A surface lined with charged side chains is a difficult thing to recognize. Its carboxylates and guanidinium groups are already well served by water, and a binder that covers them must repay the lost solvation through hydrogen bonds, ion pairs or close packing. The site considered here, a largely acidic helical face and its neighboring loops on a RidA family protein from Alphaproteobacteria, posed this problem to a nanobody of 114 residues. Every structure and outcome below reflects how a predictive model saw the interface, and none was measured in a laboratory.

The target sequence was: MPPSSRPSSIRRLEPTGRLSQAVVWRGLVRISGQVAGERPPADIEAQTRLVLERLDTRLAEAGTDRLHLLSAEVFLADMADFAAMNRVWEAWIDPQAQPARITVQTPMTRPDWRVAVAAWAVLPER

The starting nanobody was: QVQLQESGGGLVQAGGSLRLSCAASGSTSPSWLMGWYRQAPGKQREFVAISTLSLFANAGSVKGRFTISRDNAKNTVYLQMNSLEPEDTAVYYCNVAYPSSPYWGQGTQVTVSA

This is the structural model for those sequences.
């Protein structure tokens, strides 16, 4: 029997053994949760800036940008960080192209990660 | 208003190297995204590399061969292009992405001969 083949219509960007950092299908872009790296700064605003910088790199790799965000999922280790996270978010987001957004408190997979952001976007129209 | 000046393009044989530069002038900010895009004849403009304030990323097709770097004091971004192949032939554009109104340079031609 011939082996199965991977779908050619799905682009998988920056894959690791567990996941792709982004996938693109039919103009939809799904970005995996971005965290502040292996050595995150202690400060929540600094972590949020780094997370949003990583999101910018994933959007660019996929062929899009923050103006084309559809939705974002924000995960906080502690909801007490909500206002500080939002100060960074509001400075970063285009005020005329805000995505849908949810923010939830959840334990993180490492105790030094205080924030994570996952997102959906679309590719720019032709 | 931001003005962008690309330089460093040219003709090179396959396997060779080039370094592109893009200097930004005018009302700029170190926190703006700077990047490189390219357009081959008859094709859409495609992402090559991006620099944020503290991070860099490259398109998968050029990963390991192209390196973006940035000198924030000079508002300049660089693209080191190694192991060039004929399919890298394109006009390379510098870009500064401000949240609502991106700025583009006029482009610099890179031609890679077999």
């Amino acid at each position: 029997m011939p082996p199965s083949s991977r779908p050619s219509s799905i682009r998988r960007l920056e894959p690791t053994g567990r996941l792709s950092q982004a996938v693109v299908w039919r103009g939809l872009v799904r970005i995996s949760g971005q965290v502040a790296g292996e050595r995150p700064p202690a400060d929540i605003e600094a972590q949020t800036r780094l997370v949003l910088e990583r999101l910018d790199t994933r959007l660019a790799e996929a062929g899009t940008d923050r103006l084309h965000l559809l939705s974002a999922e924000v995960f906080l280790a502690d909801m007490a960080d909500f206002a500080a996270m939002n100060r960074v978010w509001e400075a970063w987001i285009d005020p005329q192209a805000q995505p849908a957004r949810i923010t939830v408190q959840t334990p993180m997979t490492r105790p030094d990660w205080r924030v994570a952001v996952a997102a959906w976007a679309v590719l720019p129209e032709r | 208003q931001v003005q962008l000046q690309e330089s460093g393009g040219g003709l090179v044989q396959a396997g060779g190297s080039l370094r592109l530069s893009c200097a930004a002038s005018g009302s700029t900010s170190p926190s703006w995204l700077m990047g490189w895009y390219r357009q081959a004849p008859g094709k859409q403009r495609e992402f090559v590399a991006i620099s944020t304030l503290s991070l860099f990323a490259n398109a998968g097709s050029v990963k390991g061969r192209f390196t973006i770097s940035r000198d924030n004091a000079k508002n300049t971004v660089y693209l080191q292009m190694n192991s060039l192949e004929p399919e890298d032939t394109a006009v390379y554009y510098c870009n500064v992405a401000y949240p609502s109104s991106p700025y583009w340079g006029q482009g610099t031609q890179v031609t890679v001969s077999a």

Residues are numbered sequentially along each chain, without an antibody numbering scheme. At the outset, the nanobody's CDR2 lay along the target helix running from Leu50 to Glu61, flanked by Leu33 of CDR1 and Phe47 of the framework, while framework Lys63 formed a salt bridge with target Glu14. Each step mutated the reference, meaning the best design so far, and was compared with it.

In the first step, A57G with P99G was expected to weaken binding. Binder Ala57, in CDR2, had rested against target Thr57 and Glu61, while Pro99, in CDR3, had only grazed target Arg66, Leu67 and Asp94. The variant could not be placed with confidence. Glycine removes packing surface and loosens the backbone, but the two effects could not be assigned to either site from this pair.

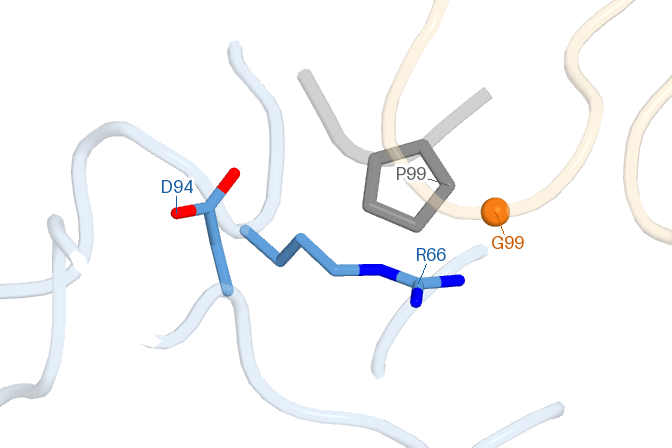
P99G overlaid on the earlier pose near Arg66 and Asp94, with the old side chain gray, the new one orange and target residues blue. Only one of the repeated predictions is pictured each time, with dashes for its possible hydrogen bonds; the text counts only contacts that most of the models share.

Carrying L33F and A57I, the nanobody was predicted to attach far less firmly. Its Leu33 had packed against target Asp56, and its Ala57 against the same helix. Both replacements added bulk, and no reliable pose emerged, so crowding at one site or both was a plausible cause.

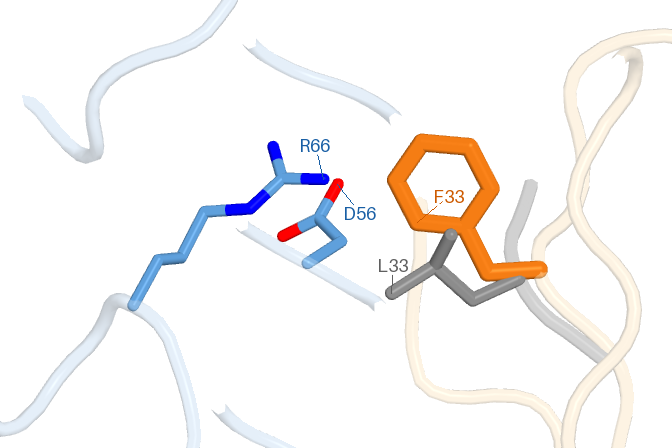
L33F overlaid on the earlier pose, beside target Asp56 and Arg66.

The variant with L33H and L55A showed a large loss of predicted affinity. Binder Leu55, in CDR2, had lain across target Leu50, Glu53 and Arg54, whose side chains all offer hydrocarbon surface. Alanine could cover little of it, while histidine put a polar ring where Leu33 had met target Asp56. Either might have accounted for the uncertain pose.

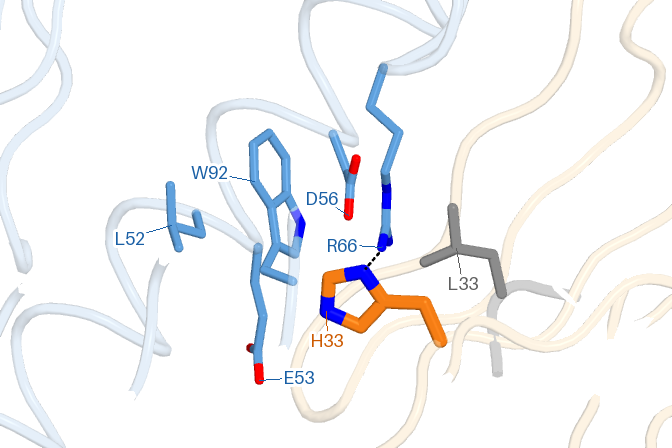
L33H among target Leu52, Glu53, Asp56, Arg66 and Trp92.

Together, L53E and S100R were expected to improve binding. In CDR2, binder position 53 went from light contact with the target's own Glu53 to a backbone hydrogen bond with it. In CDR3, Ser100 had brushed target Asp94, and arginine reached loosely to Leu67 and Gln96 as well. A cation near Asp94 made chemical sense, though neither mutation could be credited alone. Both entered the reference.

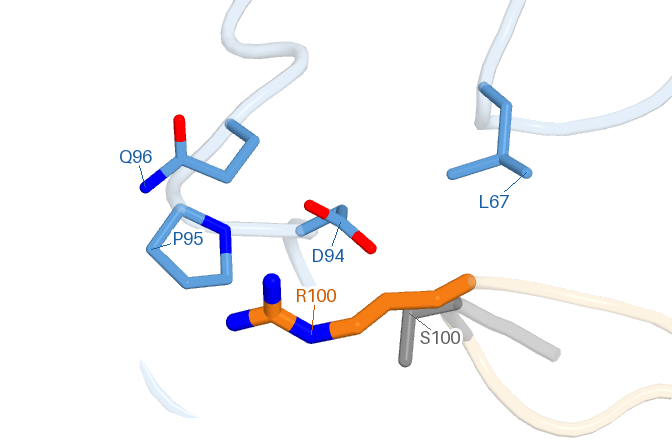
S100R beside target Leu67, Asp94, Pro95 and Gln96.

With L55I, the modelled attachment became far less firm. Isoleucine kept the leucine's contacts with target Leu50, Glu53 and Arg54 and even added Thr57, so the contacts did not explain the loss. Branching next to the backbone may have suited this CDR2 position poorly.

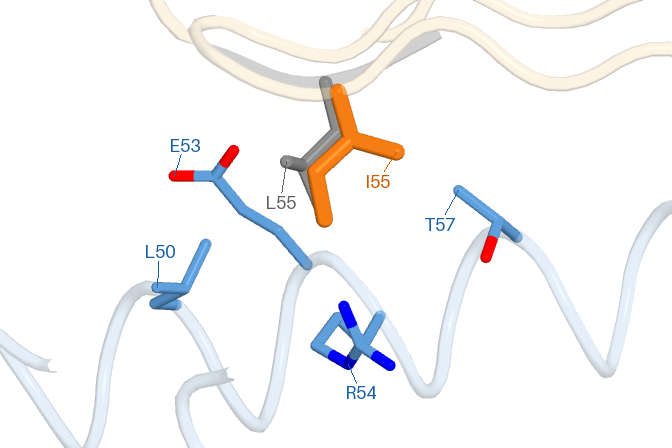
L55I against target Leu50, Glu53, Arg54 and Thr57.

Variant L33A gave a loss of predicted affinity. Where leucine had packed against target Asp56, alanine only skimmed Asp56 and Arg66. This CDR1 position apparently needed a side chain long enough to reach the helix.

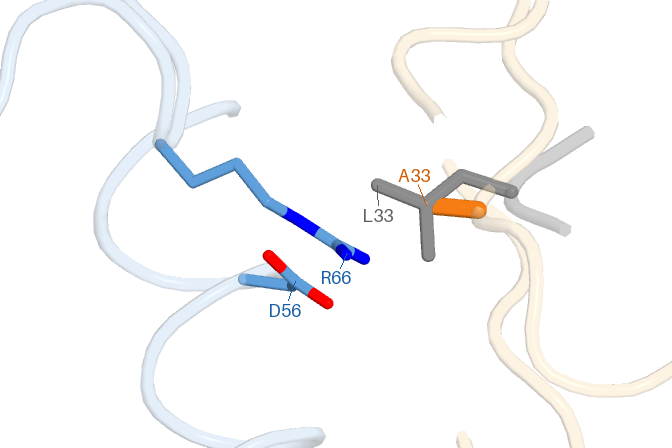
L33A near target Asp56 and Arg66.

The pair T52N and S54Y was expected to weaken binding greatly. Binder Thr52 and Ser54 had both hydrogen-bonded to target Glu53, an arrangement well suited to small hydroxyl donors facing a carboxylate. The replacements could also donate, but with different reach and geometry, and the model found no convincing pose.

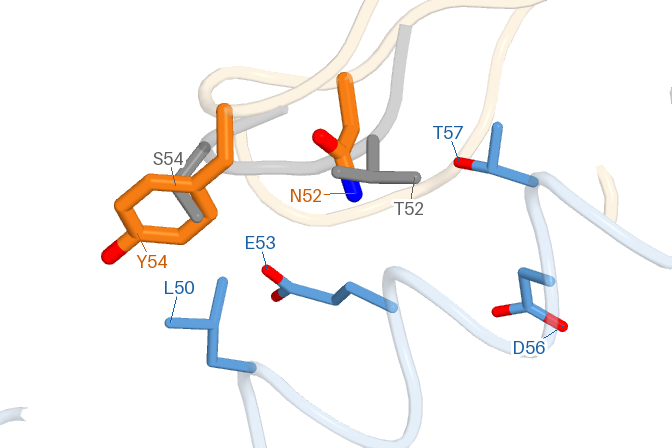
T52N and S54Y near target Leu50, Glu53, Asp56 and Thr57.

Bearing R100H, the binder was predicted to hold the target less firmly. Histidine formed a hydrogen bond to target Asp94 in place of arginine's loose contacts, and binder Ala57 gained packing against target Glu61. These gains did not account for the result, which may have reflected the loss of arginine's length and dependable positive charge.

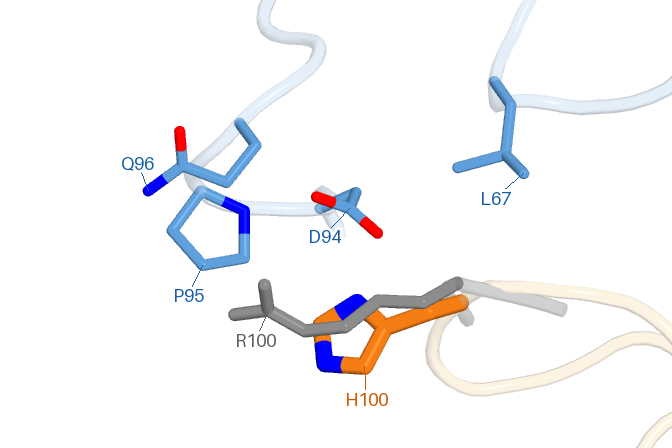
R100H beside target Leu67, Asp94, Pro95 and Gln96.

On its own, P99G brought a gain in predicted affinity and was carried forward. Proline had grazed target Asp94, and glycine lay lightly against both Asp94 and Leu67. So small a change in contact suggested a backbone effect, with a freer CDR3 settling against the target loop. It also cast suspicion on A57G in the first step, although the background had since changed.

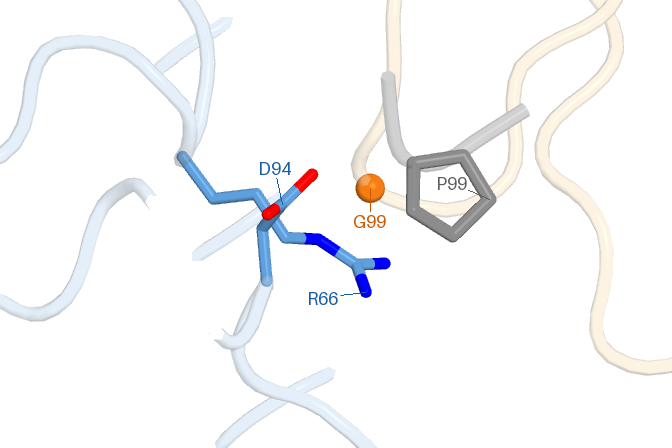
P99G near target Arg66 and Asp94.

Combining L55P with S101N was expected to weaken binding severely, and the pose became indeterminate. Binder Ser101, in CDR3, had made only glancing contact with target Leu67, whereas Leu55 had been seated on the helix. Proline, which shortens the side chain and constrains the backbone, was the likelier culprit, though it was not tested alone.

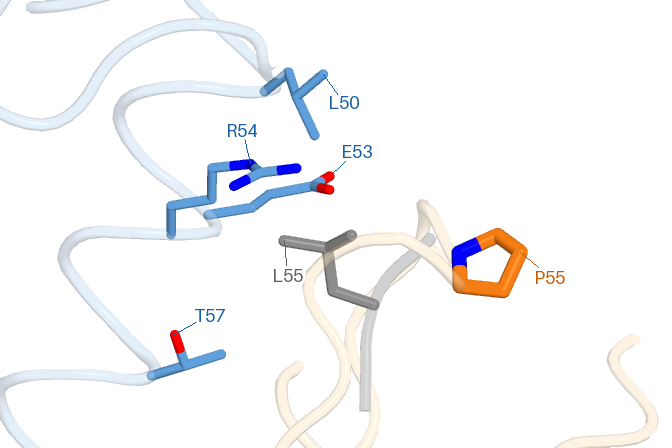
L55P near target Leu50, Glu53, Arg54 and Thr57.

Carrying G99K and R100G, the nanobody was computed to attach far less firmly. In the reference, its Arg100 now formed a salt bridge with target Asp94, with Gly99 close by. The variant, which had no dependable pose, shifted the positive charge back by one residue. Keeping a cation in CDR3 was evidently not enough.

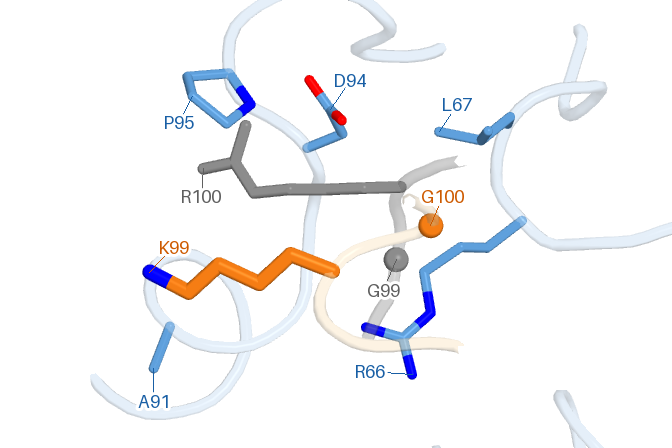
R100G and G99K overlaid on the earlier pose, with target Arg66, Leu67, Ala91, Asp94 and Pro95.

Variant Y98I registered a loss of predicted affinity. Neither tyrosine nor isoleucine made a persistent target contact from this CDR3 position, so any explanation lay elsewhere, perhaps in the shape of the loop.

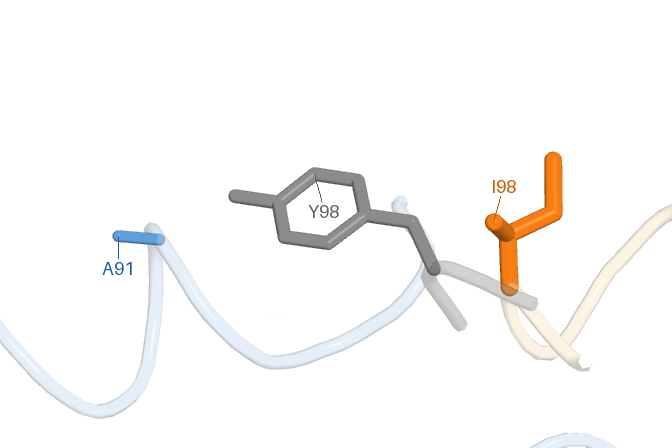
Y98I with target Ala91.

G99V with R100N was expected to weaken binding sharply. Valine put a branched side chain where glycine had approached target Leu67 and Asp94, and neutral asparagine could not reproduce arginine's salt bridge to Asp94. Either change could have cost the variant its well-defined pose.

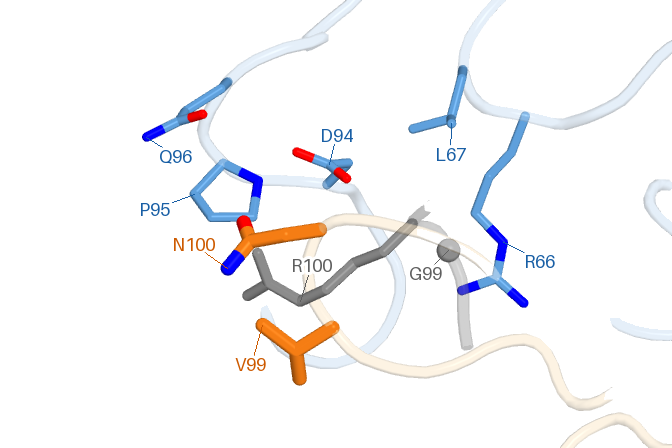
R100N and G99V near target Arg66, Leu67, Asp94, Pro95 and Gln96.

With T52Y alone, the predicted hold on the target was far less firm, and no trustworthy pose remained. Binder Thr52 had both packed against target Glu53 and hydrogen-bonded to it. Tyrosine kept a hydroxyl but carried it at the end of a large ring, probably too far out for the same bond and too bulky for the space.

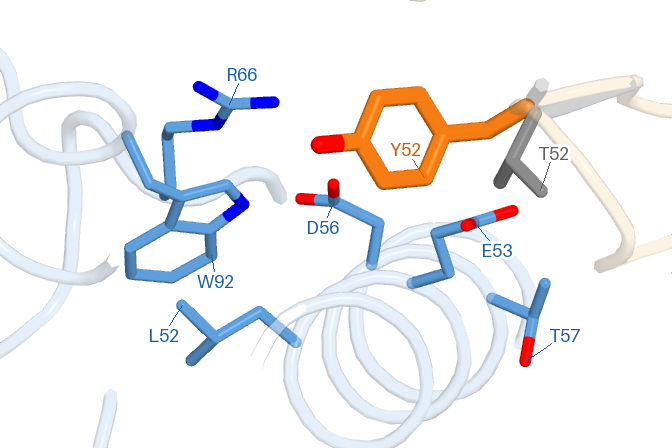
T52Y overlaid on the earlier pose, among target Leu52, Glu53, Asp56, Thr57, Arg66 and Trp92.

The variant with S54H and N58Y, both in CDR2, produced a gain in predicted affinity and became the reference. Histidine preserved serine's backbone and side-chain hydrogen bonds to target Glu53 and added packing against it, while binder Leu55 extended its contact to target Thr57. Tyr58, like the asparagine before it, only brushed target Glu61. The contacts pointed toward the histidine, but the mutations were never separated.

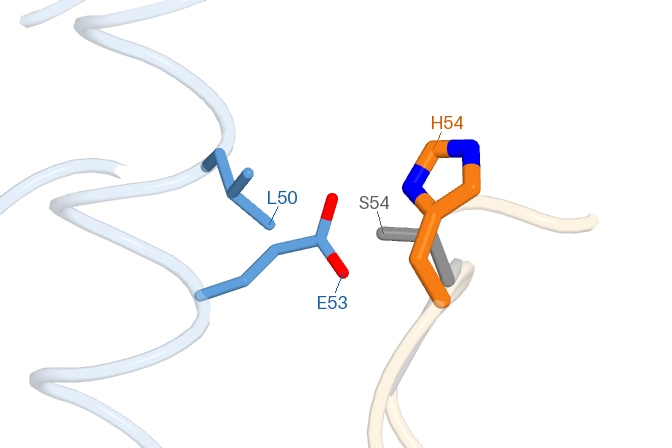
S54H beside target Leu50 and Glu53.

L55I with Y98E was expected to weaken binding greatly. Isoleucine met the same target residues as leucine, namely Leu50, Glu53, Arg54 and Thr57, while glutamate lost the tyrosine's faint contact with target Ala91. Since L55I had already been costly alone, little could be concluded about the glutamate.

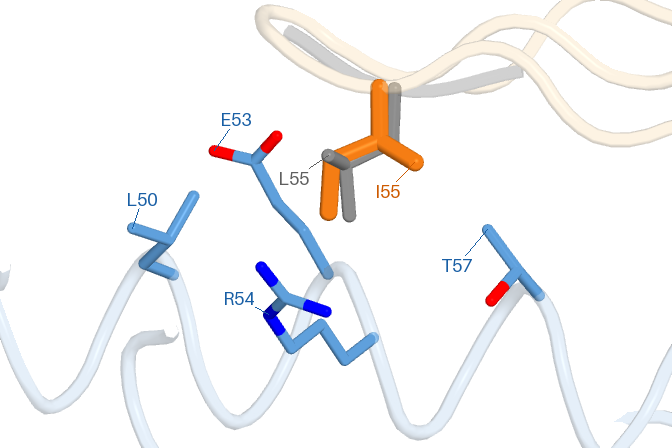
L55I against target Leu50, Glu53, Arg54 and Thr57.

Bearing Y98N, the binder was predicted to attach more firmly, and the mutation was retained. A light touch on target Ala91 gave way to one on Arg66, hardly enough to explain the gain. Given the earlier loss with isoleucine, a small polar residue may simply have suited the CDR3 conformation better.

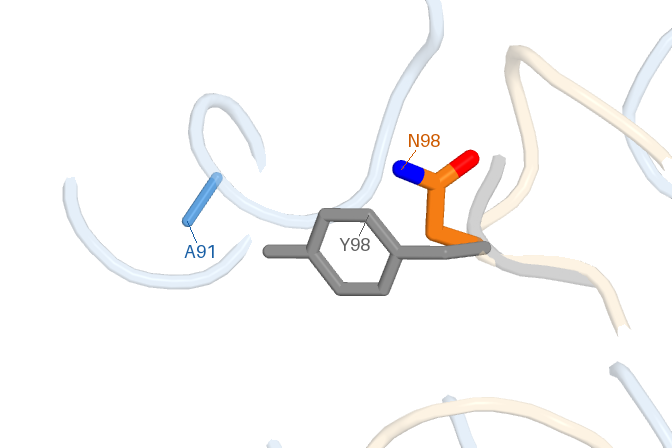
Y98N with target Ala91.

Variant L55D suffered a large loss of predicted affinity and could not be positioned reliably. Leucine had packed on target Glu53, Arg54 and Thr57. Aspartate might in principle have paired with Arg54, but it gave up nonpolar surface and brought a negative charge close to Glu53, which probably mattered more.

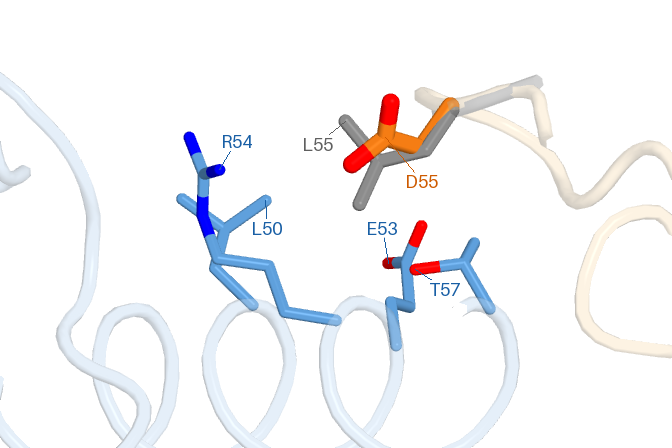
L55D overlaid on the earlier pose, near target Leu50, Glu53, Arg54 and Thr57.

The combination of P30N in CDR1 and A97L in CDR3 was expected to weaken binding. Binder position 30 had no lasting target contact before or after. Leu97 packed on target Asp65 and Leu67, where alanine had made no steady contact, and binder Gly99 gained a main-chain hydrogen bond with the backbone of target Asp94. The added contacts left the loss unexplained, though removing the proline or burying Asp65 might have carried a cost.

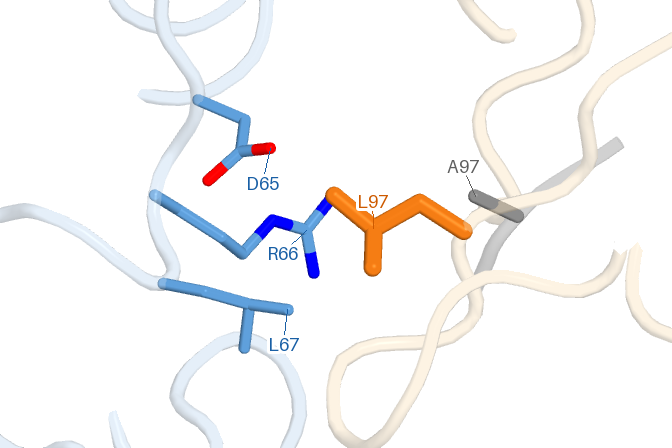
A97L beside target Asp65, Arg66 and Leu67.

The best design overall was therefore the reference established by Y98N, containing L53E, S54H, N58Y, Y98N, P99G and S100R. It was predicted to bind far better than the starting nanobody, with a confidently modelled interface.

Its sequence was: QVQLQESGGGLVQAGGSLRLSCAASGSTSPSWLMGWYRQAPGKQREFVAISTEHLFAYAGSVKGRFTISRDNAKNTVYLQMNSLEPEDTAVYYCNVANGRSPYWGQGTQVTVSA

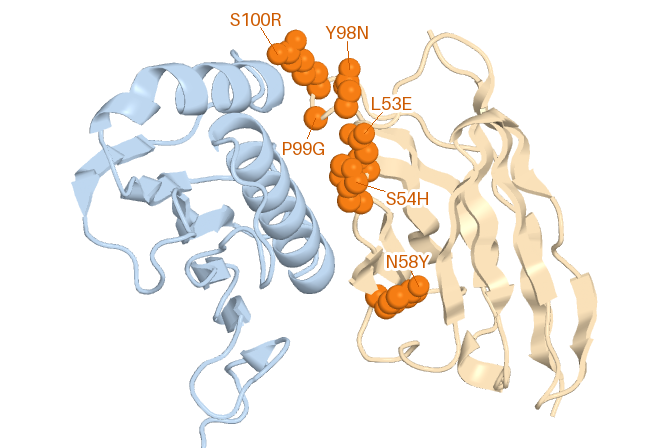
The final complex, with the target pale blue, the binder pale orange and the side chains that differ from the start as orange spheres.

Taken together, the predictions favored a closely fitted CDR2 centered on target Glu53. That carboxylate was served by a compact donor, Thr52, and by His54, which both bonded and packed. The binder's own Glu53 bonded through its backbone but placed like charges close together, so its side chain was not an established asset. Nonpolar residues covered the rest of the helix: binder Leu55 on target Glu53, Arg54 and Thr57, Leu33 on Asp56, Ala57 on Thr57 and Glu61, and Phe47 and Ile50 around Ala60. At the margins, framework Lys63 paired with target Glu14, and framework Gln44 hydrogen-bonded to target Arg126, though neither was varied.

In CDR3, the predictions favored asparagine at 98, glycine at 99 and arginine at 100, which in the final model packed on target Asp94 and Pro95 and hydrogen-bonded to the backbone of Ile93. They disfavored a bulky ring at binder position 52, truncation at 33, loss of the arginine at 100, and every replacement tried for Leu55, even its isomer isoleucine. Added contacts alone were an unreliable guide, and this charged surface appeared to ask as much for exact side-chain shape as for complementary charge.